The starting design is an antibody Fv directed at a zinc finger DksA/TraR C4-type domain-containing protein from Bacteria candidate phyla.

Target: MNTKQYQQALEDEQHIVVAELRTLGVENPENPGDWITTSSGVNEADENVVADRTEDWAARRATLALLETRYKNIIRALNKIEAGTYGTCEICNNAIETARLDANPAARTCKTHLEAEGELEN

Starting design: VH: EVKLEESGGGLVQPGGSMKLSCAASGFPFKFYDMDWVRQSPEKGLEWVAEIAAKYRSYATNYAESVKGRFTISRDDSRSVVYLQMNNLKPEDTGIYYCTGRYYYYWGQGTTLTVSS VL: DIVLTQSPASLAVSLGQRATISCRASESVSANGINRMNWFQQKAGQPPKFLIYAASLLLSGVPARFSGSGSGTDFSLIIHPVEEDDTAVYFCQQTFQKPPTFGGGTKLEIK

Structure prediction before any mutation:
């Protein structure tokens, strides 16, 4: 398999994902890929403002969690390219479909195991 | 265990050249930006240079005091970062630290002395 | 460049008391509720050790008697209660704007 196009796509996406992560939080220096959001800096004199800030903070944390997962999958895929194991389903060890890799170079599973991918450890 | 180990420091005359190396192990070096930071009694801790990881095209940045004289580079296959220092001045004297993962990892430092 | 001014330059504190170290930035190092201010400890003959990031978040292995606070331009590192192992020089660092810059350091001694 020629992985050069996938490596380039993964690196391009890594740049975008890291840039977004940096706007939403701060990376934990001890644990790469672990990003933490802090309070938005809103004054908290009003119960309604506190409730809205809590909802906004939860949305930011959810966005960070999705981006962190995407980041880790990108890094994992790049490591697989270096190791010569890229394109193998982590569940059944069969080849991941070319169309799936073209659409998502960081895919960890084949189409048969798509539902199980979200349950894999990061 | 993460380890950063600098080498290549020593005594050099003004106008001379020196190349520092930093060998990295215990972490996925190729994904992280790497920096050089120096320390002297007169100026304290001073950032010197950075080199980005491959996904940011190995972009480099330098402190104004060293721009044009110093060149940072890296070899991802060997997990080494380098600092080529030319036209050295007495004010470049100090302990040079290699640091990575946004200043979480530090080496023990290598001492550069620029003196007649 | 963002200049970080630490005060005091030197501090002598009795065991069990509170040490407060100030860091003032020449311009804000905060945006979107994120403070890009770090604190490092340096003991004699050693490289800097990362203590606190984002102004107030402790790294693992850092004792809970260390704390950080502040936003914008004014930041503090607080050590309470002070122990003998805390004898060191403490540096603030901003990573908000390139080049990253460090404060001049504060030497803490136990009297």
């Amino acid at each position: 398999m020629n992985t050069k196009q996938y490596q380039q796509a993964l690196e391009d996406e890594q740049h975008i994902v890291v840039a977004e992560l940096r706007t939403l939080g701060v990376e934990n220096p001890e644990n790469p890929g672990d990003w933490i959001t802090t309070s938005s800096g809103v004054n908290e004199a009003d119960e309604n403002v506190v409730a809205d800030r809590t909802e906004d903070w939860a949305a930011r944390r959810a966005t960070l969690a999705l981006l962190e997962t995407r980041y880790k999958n990108i890094i994992r895929a790049l490591n697989k390219i270096e190791a010569g194991t890229y394109g193998t389903c982590e569940i059944c060890n069969n080849a991941i479909e070319t169309a799936r890799l073209d659409a998502n170079p960081a895919a960890r599973t084949c189409k048969t195991h798509l539902e199980a991918e979200g349950e894999l450890e990061n | 265990e993460v380890k950063l180990e600098e080498s290549g420091g020593g005594l050099v005359q003004p106008g001379g050249s020196m190349k520092l190396s930093c060998a990295a192990s215990g972490f996925p070096f190729k994904f992280y930006d790497m920096d050089w930071v120096r320390q002297s009694p007169e100026k304290g801790l001073e950032w010197v240079a950075e080199i980005a990881a491959k996904y940011r095209s190995y972009a480099t940045n330098y402190a104004e005091s060293v721009k044009g004289r110093f060149t940072i580079s890296r070899d991802d296959s060997r997990s080494v970062v380098y600092l080529q220092m030319n036209n050295l001045k007495p004010e470049d004297t100090g302990i040079y630290y290699c640091t990575g993962r946004y200043y979480y990892y530090w080496g023990q430092g290598t001492t550069l002395t620029v003196s007649s | 460049d963002i200049v970080l001014t630490q005060s005091p330059a030197s501090l002598a504190v009795s065991l069990g008391q509170r040490a407060t170290i100030s860091c003032r930035a020449s311009e804000s190092v905060s945006a979107n509720g994120i403070n890009r201010m770090n604190w490092f400890q340096q003991k004699a003959g050693q490289p800097p050790k990362f203590l606190i990031y984002a102004a107030s978040l402790l790294l693992s292995g850092v004792p809970a008697r260390f704390s950080g606070s502040g936003s914008g331009t004014d930041f503090s590192l607080i050590i309470h209660p002070v122990e003998e192992d805390d004898t060191a020089v403490y540096f603030c660092q901003q990573t908000f704007q390139k080049p990253p810059t460090f404060g001049g350091g504060t030497k803490l001694e136990i009297k």

All structures and changes in binding here are computed predictions, not measurements. Numbering is sequential along each chain; binder residues are marked VH or VL, and unmarked residues are the target's.

On the target's helices, VH K30 and VH K54 form salt bridges with E82 and E11, while VH F31 and VH Y55 lay their rings against the surface. CDR-H3 meets R22 and the stretch from N28 to P32. VL reaches from R22 to E30 and also touches I36 and T38.

## Round 1: VL N32->L and VL L59->E

VL N32, in CDR-L1, grazes T23 and R60, and VL L59, in CDR-L2, rests against E30. Following these edits, the complex shows greatly impaired predicted binding, and neither is kept.

The variant cannot be placed reliably on the target. A glutamate beside E30 may be repelled, but the effects of the two edits cannot be separated.

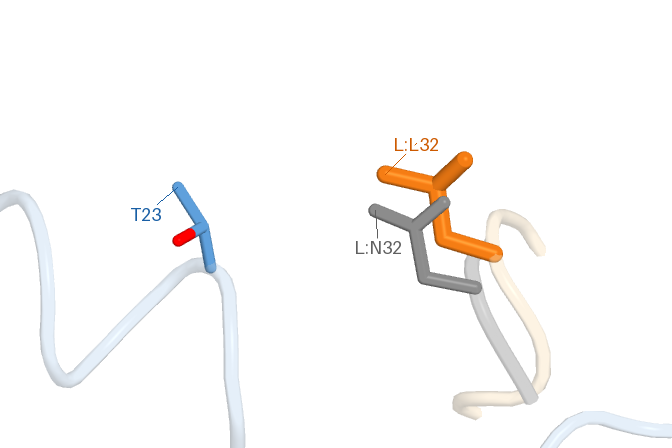
VL N32->L near T23, laid onto the earlier pose, with the old side chain gray, the new one orange and target residues blue. These views use one predicted model apiece and draw its polar contacts as dashes; the text goes by what most predictions agree on, which may be fewer bonds.

## Round 2: VH Y104->R and VL S60->P

VH Y104, in CDR-H3, lies against P29 and E30 and hydrogen-bonds to E30. VL S60, in CDR-L2, bonds to E30 through both backbone and side chain. With the edits introduced, modelled affinity falls steeply, so the starting design stays.

No dependable pose emerges. Proline lacks a backbone NH to donate and arginine has no ring to cover P29, so either could be responsible.

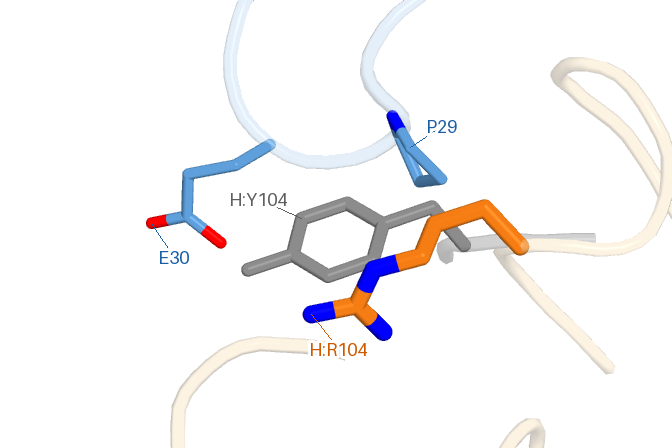
VH Y104->R beside P29 and E30.

## Round 3: VH Y104->I and VL S60->N

The same two hydrogen-bond partners of E30 receive different replacements. This variant is predicted to bind the target more loosely and is set aside.

VH I104 still touches P29 but loses E30. VL N60 lies against E30 and keeps only the backbone bond, while framework residue VL F50 loses P29. A weaker hold on this loop is the likely cost.

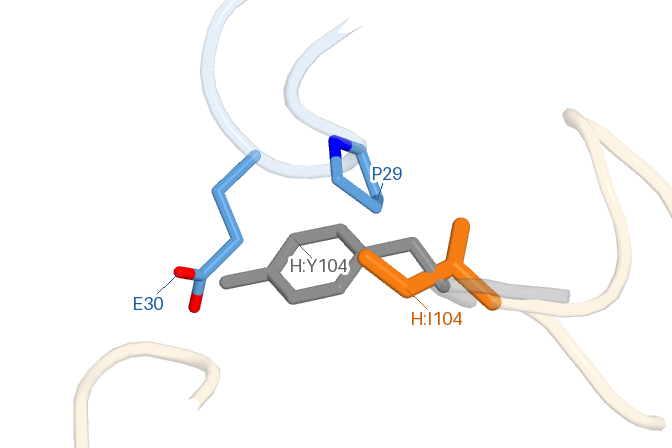
VH Y104->I beside P29 and E30.

## Round 4: VH Y55->F

VH Y55, in CDR-H2, lies along a helix, touching E11, Q14, H15 and V18. The computed effect on binding, judged against the running best, is a large reduction, so tyrosine stays.

Only a hydroxyl is removed, yet the pose becomes uncertain. That group may suit the polar surroundings, but it makes no identified hydrogen bond, and the contacts do not explain so large a loss.

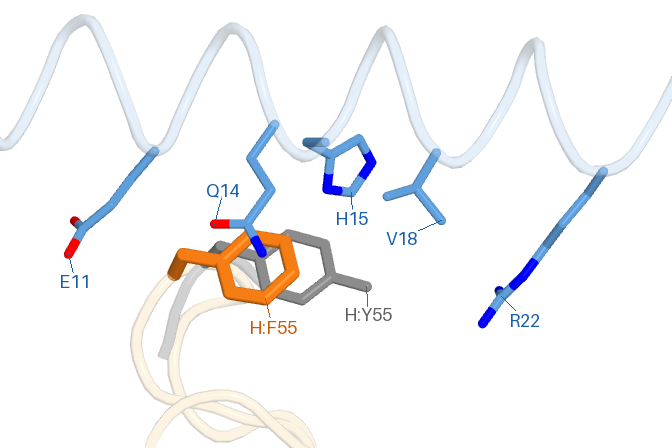
VH Y55->F laid onto the earlier pose, with E11, Q14, H15, V18 and R22.

## Round 5: VH R101->V

VH R101, in CDR-H3, hydrogen-bonds to the backbone of N28 and P29 and leans on P32. Following the edit, the complex shows improved predicted binding, and the variant becomes the running best.

Valine only brushes P29 and P32. However, VH Y32 and VH Y102 both gain hydrogen bonds to E27, while VL L57 leaves I36. Removing the long arginine plausibly lets the neighbouring tyrosines settle against the target.

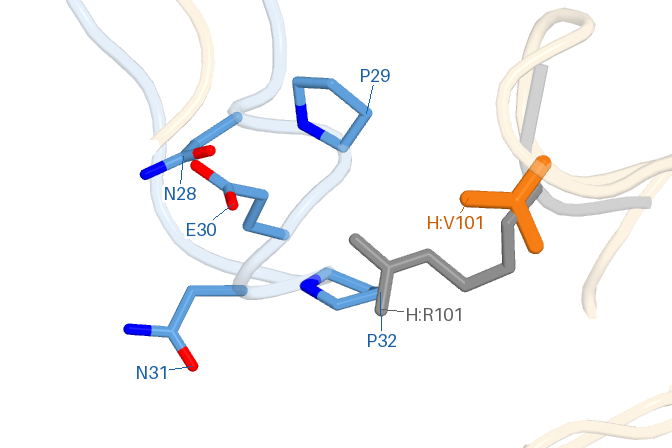
VH R101->V with the target stretch from N28 to P32.

## Round 6: VH K30->R

VH K30, in CDR-H1, forms a salt bridge with E82. With arginine introduced, predicted affinity rises, and the edit is carried forward.

VH R30 lies against E82 and hydrogen-bonds to N79. Its broad guanidinium group probably reaches more of this helix while preserving the positive charge.

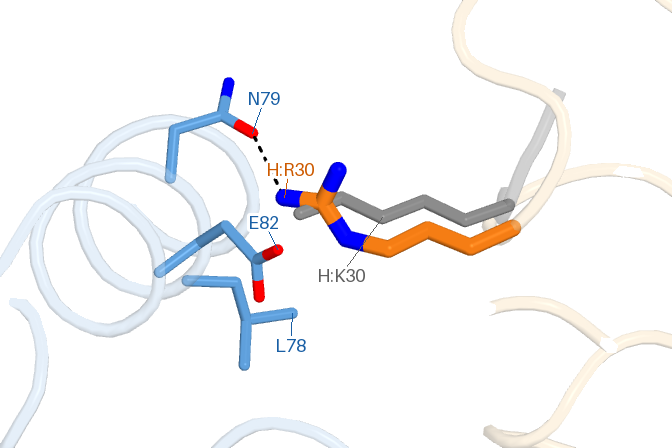
VH K30->R beside L78, N79 and E82.

## Round 7: VL S60->Y

VL S60 holds E30 through its backbone and its hydroxyl. Once tyrosine takes its place, the binder is expected to bind far more loosely, so serine is retained.

The modelling gives no trustworthy pose. A bulky ring probably cannot reproduce serine's close approach to E30.

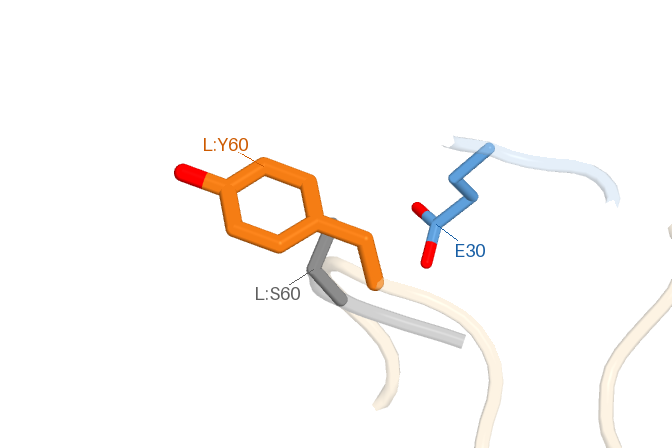
VL S60->Y laid onto the earlier pose, beside E30.

## Round 8: VH R56->S and VH V101->L

In the running best, VH R56 of CDR-H2 rests on H15, and VH V101 on P29. The predicted effect of the pair on binding is an improvement, and both are kept.

VH S56 scarcely reaches H15, whereas VH L101 covers both P29 and P32. VH R30 gains a hydrogen bond to the L78 backbone, and VH Y32 settles against E27. Meanwhile VH Y104 loses its bond to E30, and VL Y53 its packing against N28. Leucine may fit the prolines better, and serine may ease repulsion from R22, which lies near VH R56 in the starting design. Neither edit can be credited alone.

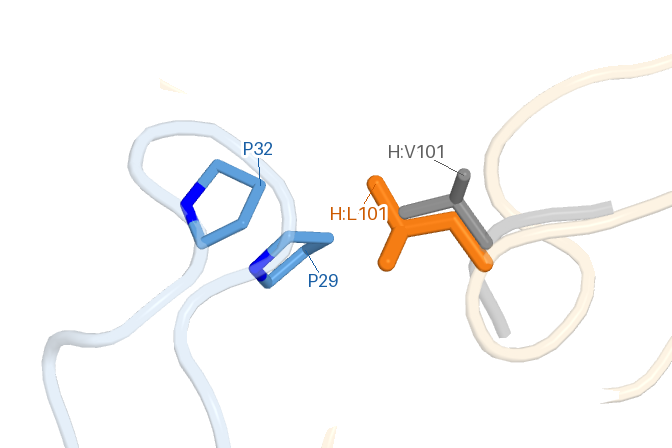
VH V101->L beside P29 and P32.

## Round 9: VH F31->T

VH F31, in CDR-H1, sits on I75, L78 and N79. Following the edit, the modelled complex shows impaired binding, and phenylalanine stays.

Threonine only skims Q14, Y71 and I75, and VH R30 trades its bonds to L78 and N79 for a salt bridge with E82. The ring likely covers a largely hydrophobic patch and helps position its neighbour.

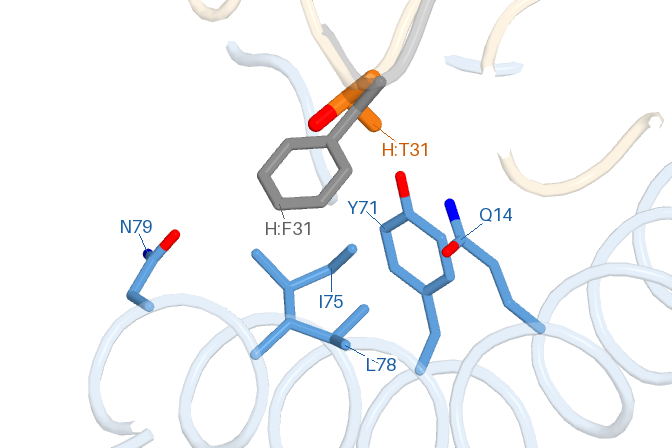
VH F31->T with Q14, Y71, I75, L78 and N79.

## Round 10: VH R30->Y

VH R30 bonds to N79 and the L78 backbone and lies against E82. With tyrosine introduced, computed affinity falls sharply, and the edit is dropped.

Tyrosine finds no lasting contact and the pose shifts, with VH Y32 losing E27 and VH L101 losing P29. This suggests that the arginine helps steady the wider interface.

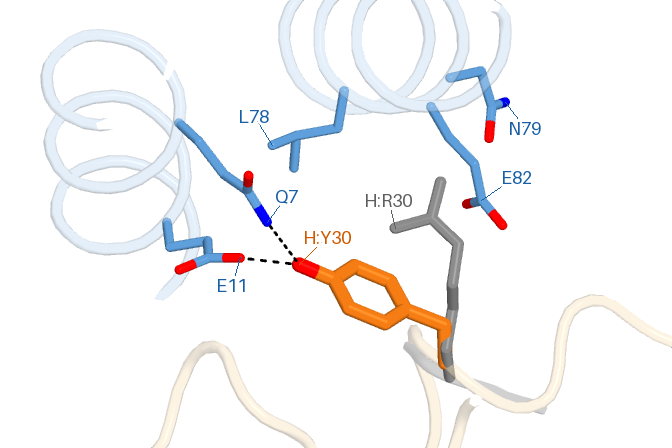
VH R30->Y with Q7, E11, L78, N79 and E82.

## Round 11: VH R30->H and VL L59->K

VH R30 engages L78, N79 and E82, while VL L59 rests against E30. Once both are replaced, the binder is predicted to bind more loosely, and the running best stands.

Histidine only grazes N79 and E82, and lysine hardly touches E30 despite their opposite charges. VL S60 loses its side-chain bond to E30 as VH Y104 regains one. Histidine is probably too short to stand in for arginine, though either edit may contribute.

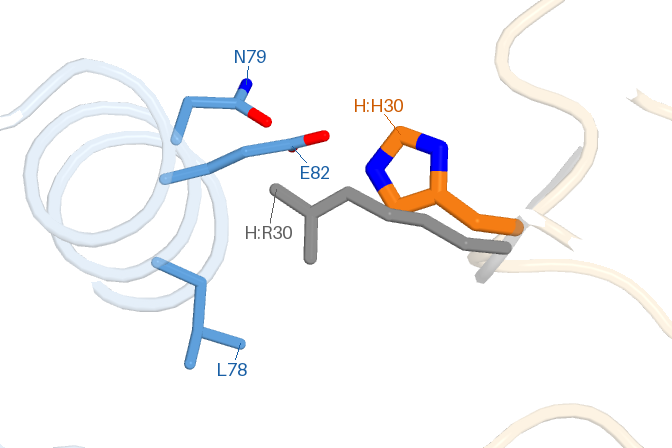
VH R30->H beside L78, N79 and E82.

## Round 12: VH Y104->D

VH Y104 now lies against P29 and E30 without a hydrogen bond. Judged against the running best, the effect of aspartate is a large reduction in predicted binding, so it is not adopted.

No reliable pose results. Aspartate removes the packing surface and would put a negative charge near E30, both plausible penalties.

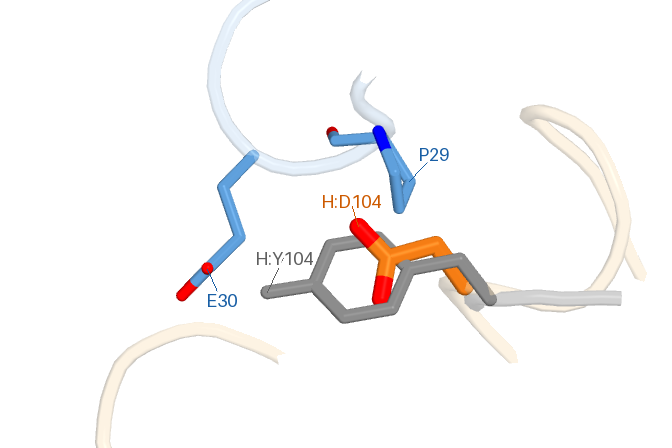
VH Y104->D laid onto the earlier pose, beside P29 and E30.

## Round 13: VH L101->Y

VH L101 covers P29 and P32. Following the edit, the complex shows severely impaired computed binding, and leucine remains.

Tyrosine touches the same prolines, while VH R30 loses its L78 backbone bond and gains a salt bridge with E82. These contacts do not readily explain the size of the drop. The site may be too tight for tyrosine, as it may be for arginine.

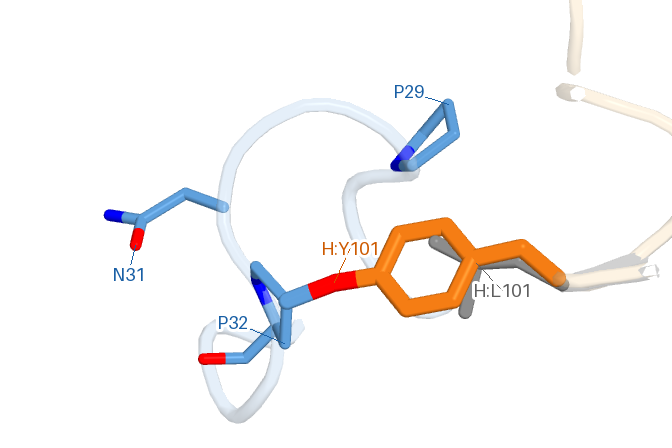
VH L101->Y beside P29, N31 and P32.

## Round 14: VH R30->L

Leucine replaces the arginine that bonds to L78 and N79 and rests on E82. With it introduced, expected affinity falls far below that of the running best, and arginine stays.

VH L30 holds no stable contact, and the binder shifts on the target. Its side chain has neither charge nor hydrogen-bond donors, which this site appears to need.

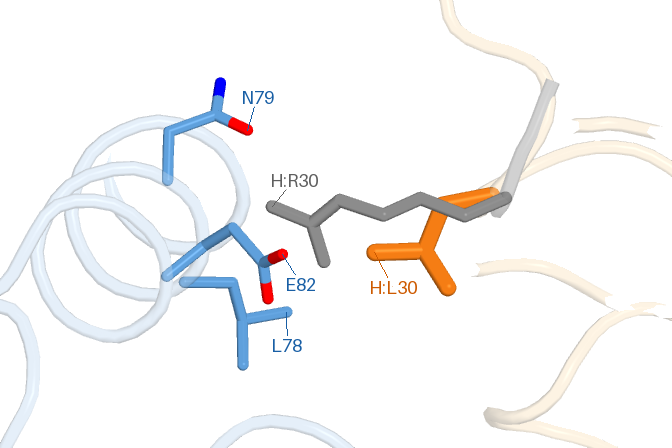
VH R30->L beside L78, N79 and E82.

## The resulting design

The best design overall comes from round 8. It differs from the start by VH K30->R, VH R56->S and VH R101->L, and is predicted to bind far better, with a confidently modelled interface.

Final design: VH: EVKLEESGGGLVQPGGSMKLSCAASGFPFRFYDMDWVRQSPEKGLEWVAEIAAKYSSYATNYAESVKGRFTISRDDSRSVVYLQMNNLKPEDTGIYYCTGLYYYYWGQGTTLTVSS VL: DIVLTQSPASLAVSLGQRATISCRASESVSANGINRMNWFQQKAGQPPKFLIYAASLLLSGVPARFSGSGSGTDFSLIIHPVEEDDTAVYFCQQTFQKPPTFGGGTKLEIK

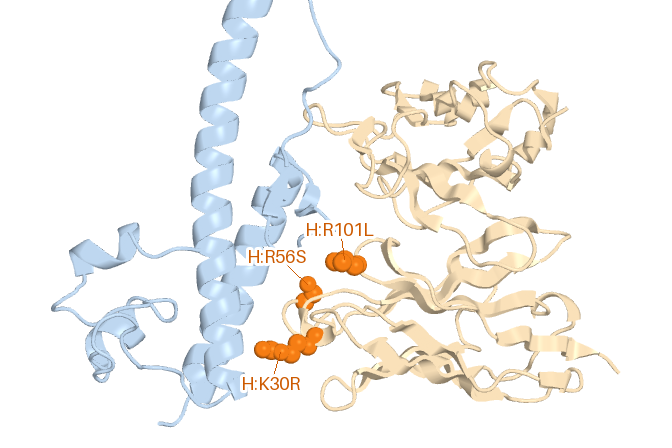
The whole final complex, with the target pale blue, the binder pale orange and side chains that differ from the start as orange spheres.

## What the target wants

On the helices, the predictions favor a long, positively charged hydrogen-bond donor at VH 30, with arginine ahead of lysine. They also favor phenylalanine at VH 31 over I75 and L78, and tyrosine at VH 55, next to the salt bridge from VH K54 to E11.

Around the P29 loop, they favor a medium-sized aliphatic residue at VH 101, with VH Y32 and VH Y102 bonding to E27. Tyrosine at VH 104 and serine at VL 60 are the best options tried beside E30. Leucine at VL 59 also stays, though its replacements come only in paired edits.

The predictions argue against tyrosine or leucine at VH 30, a small polar residue at VH 31, removing the VH Y55 hydroxyl, bulky rings at VH 101 or VL 60, and acidic side chains facing E30.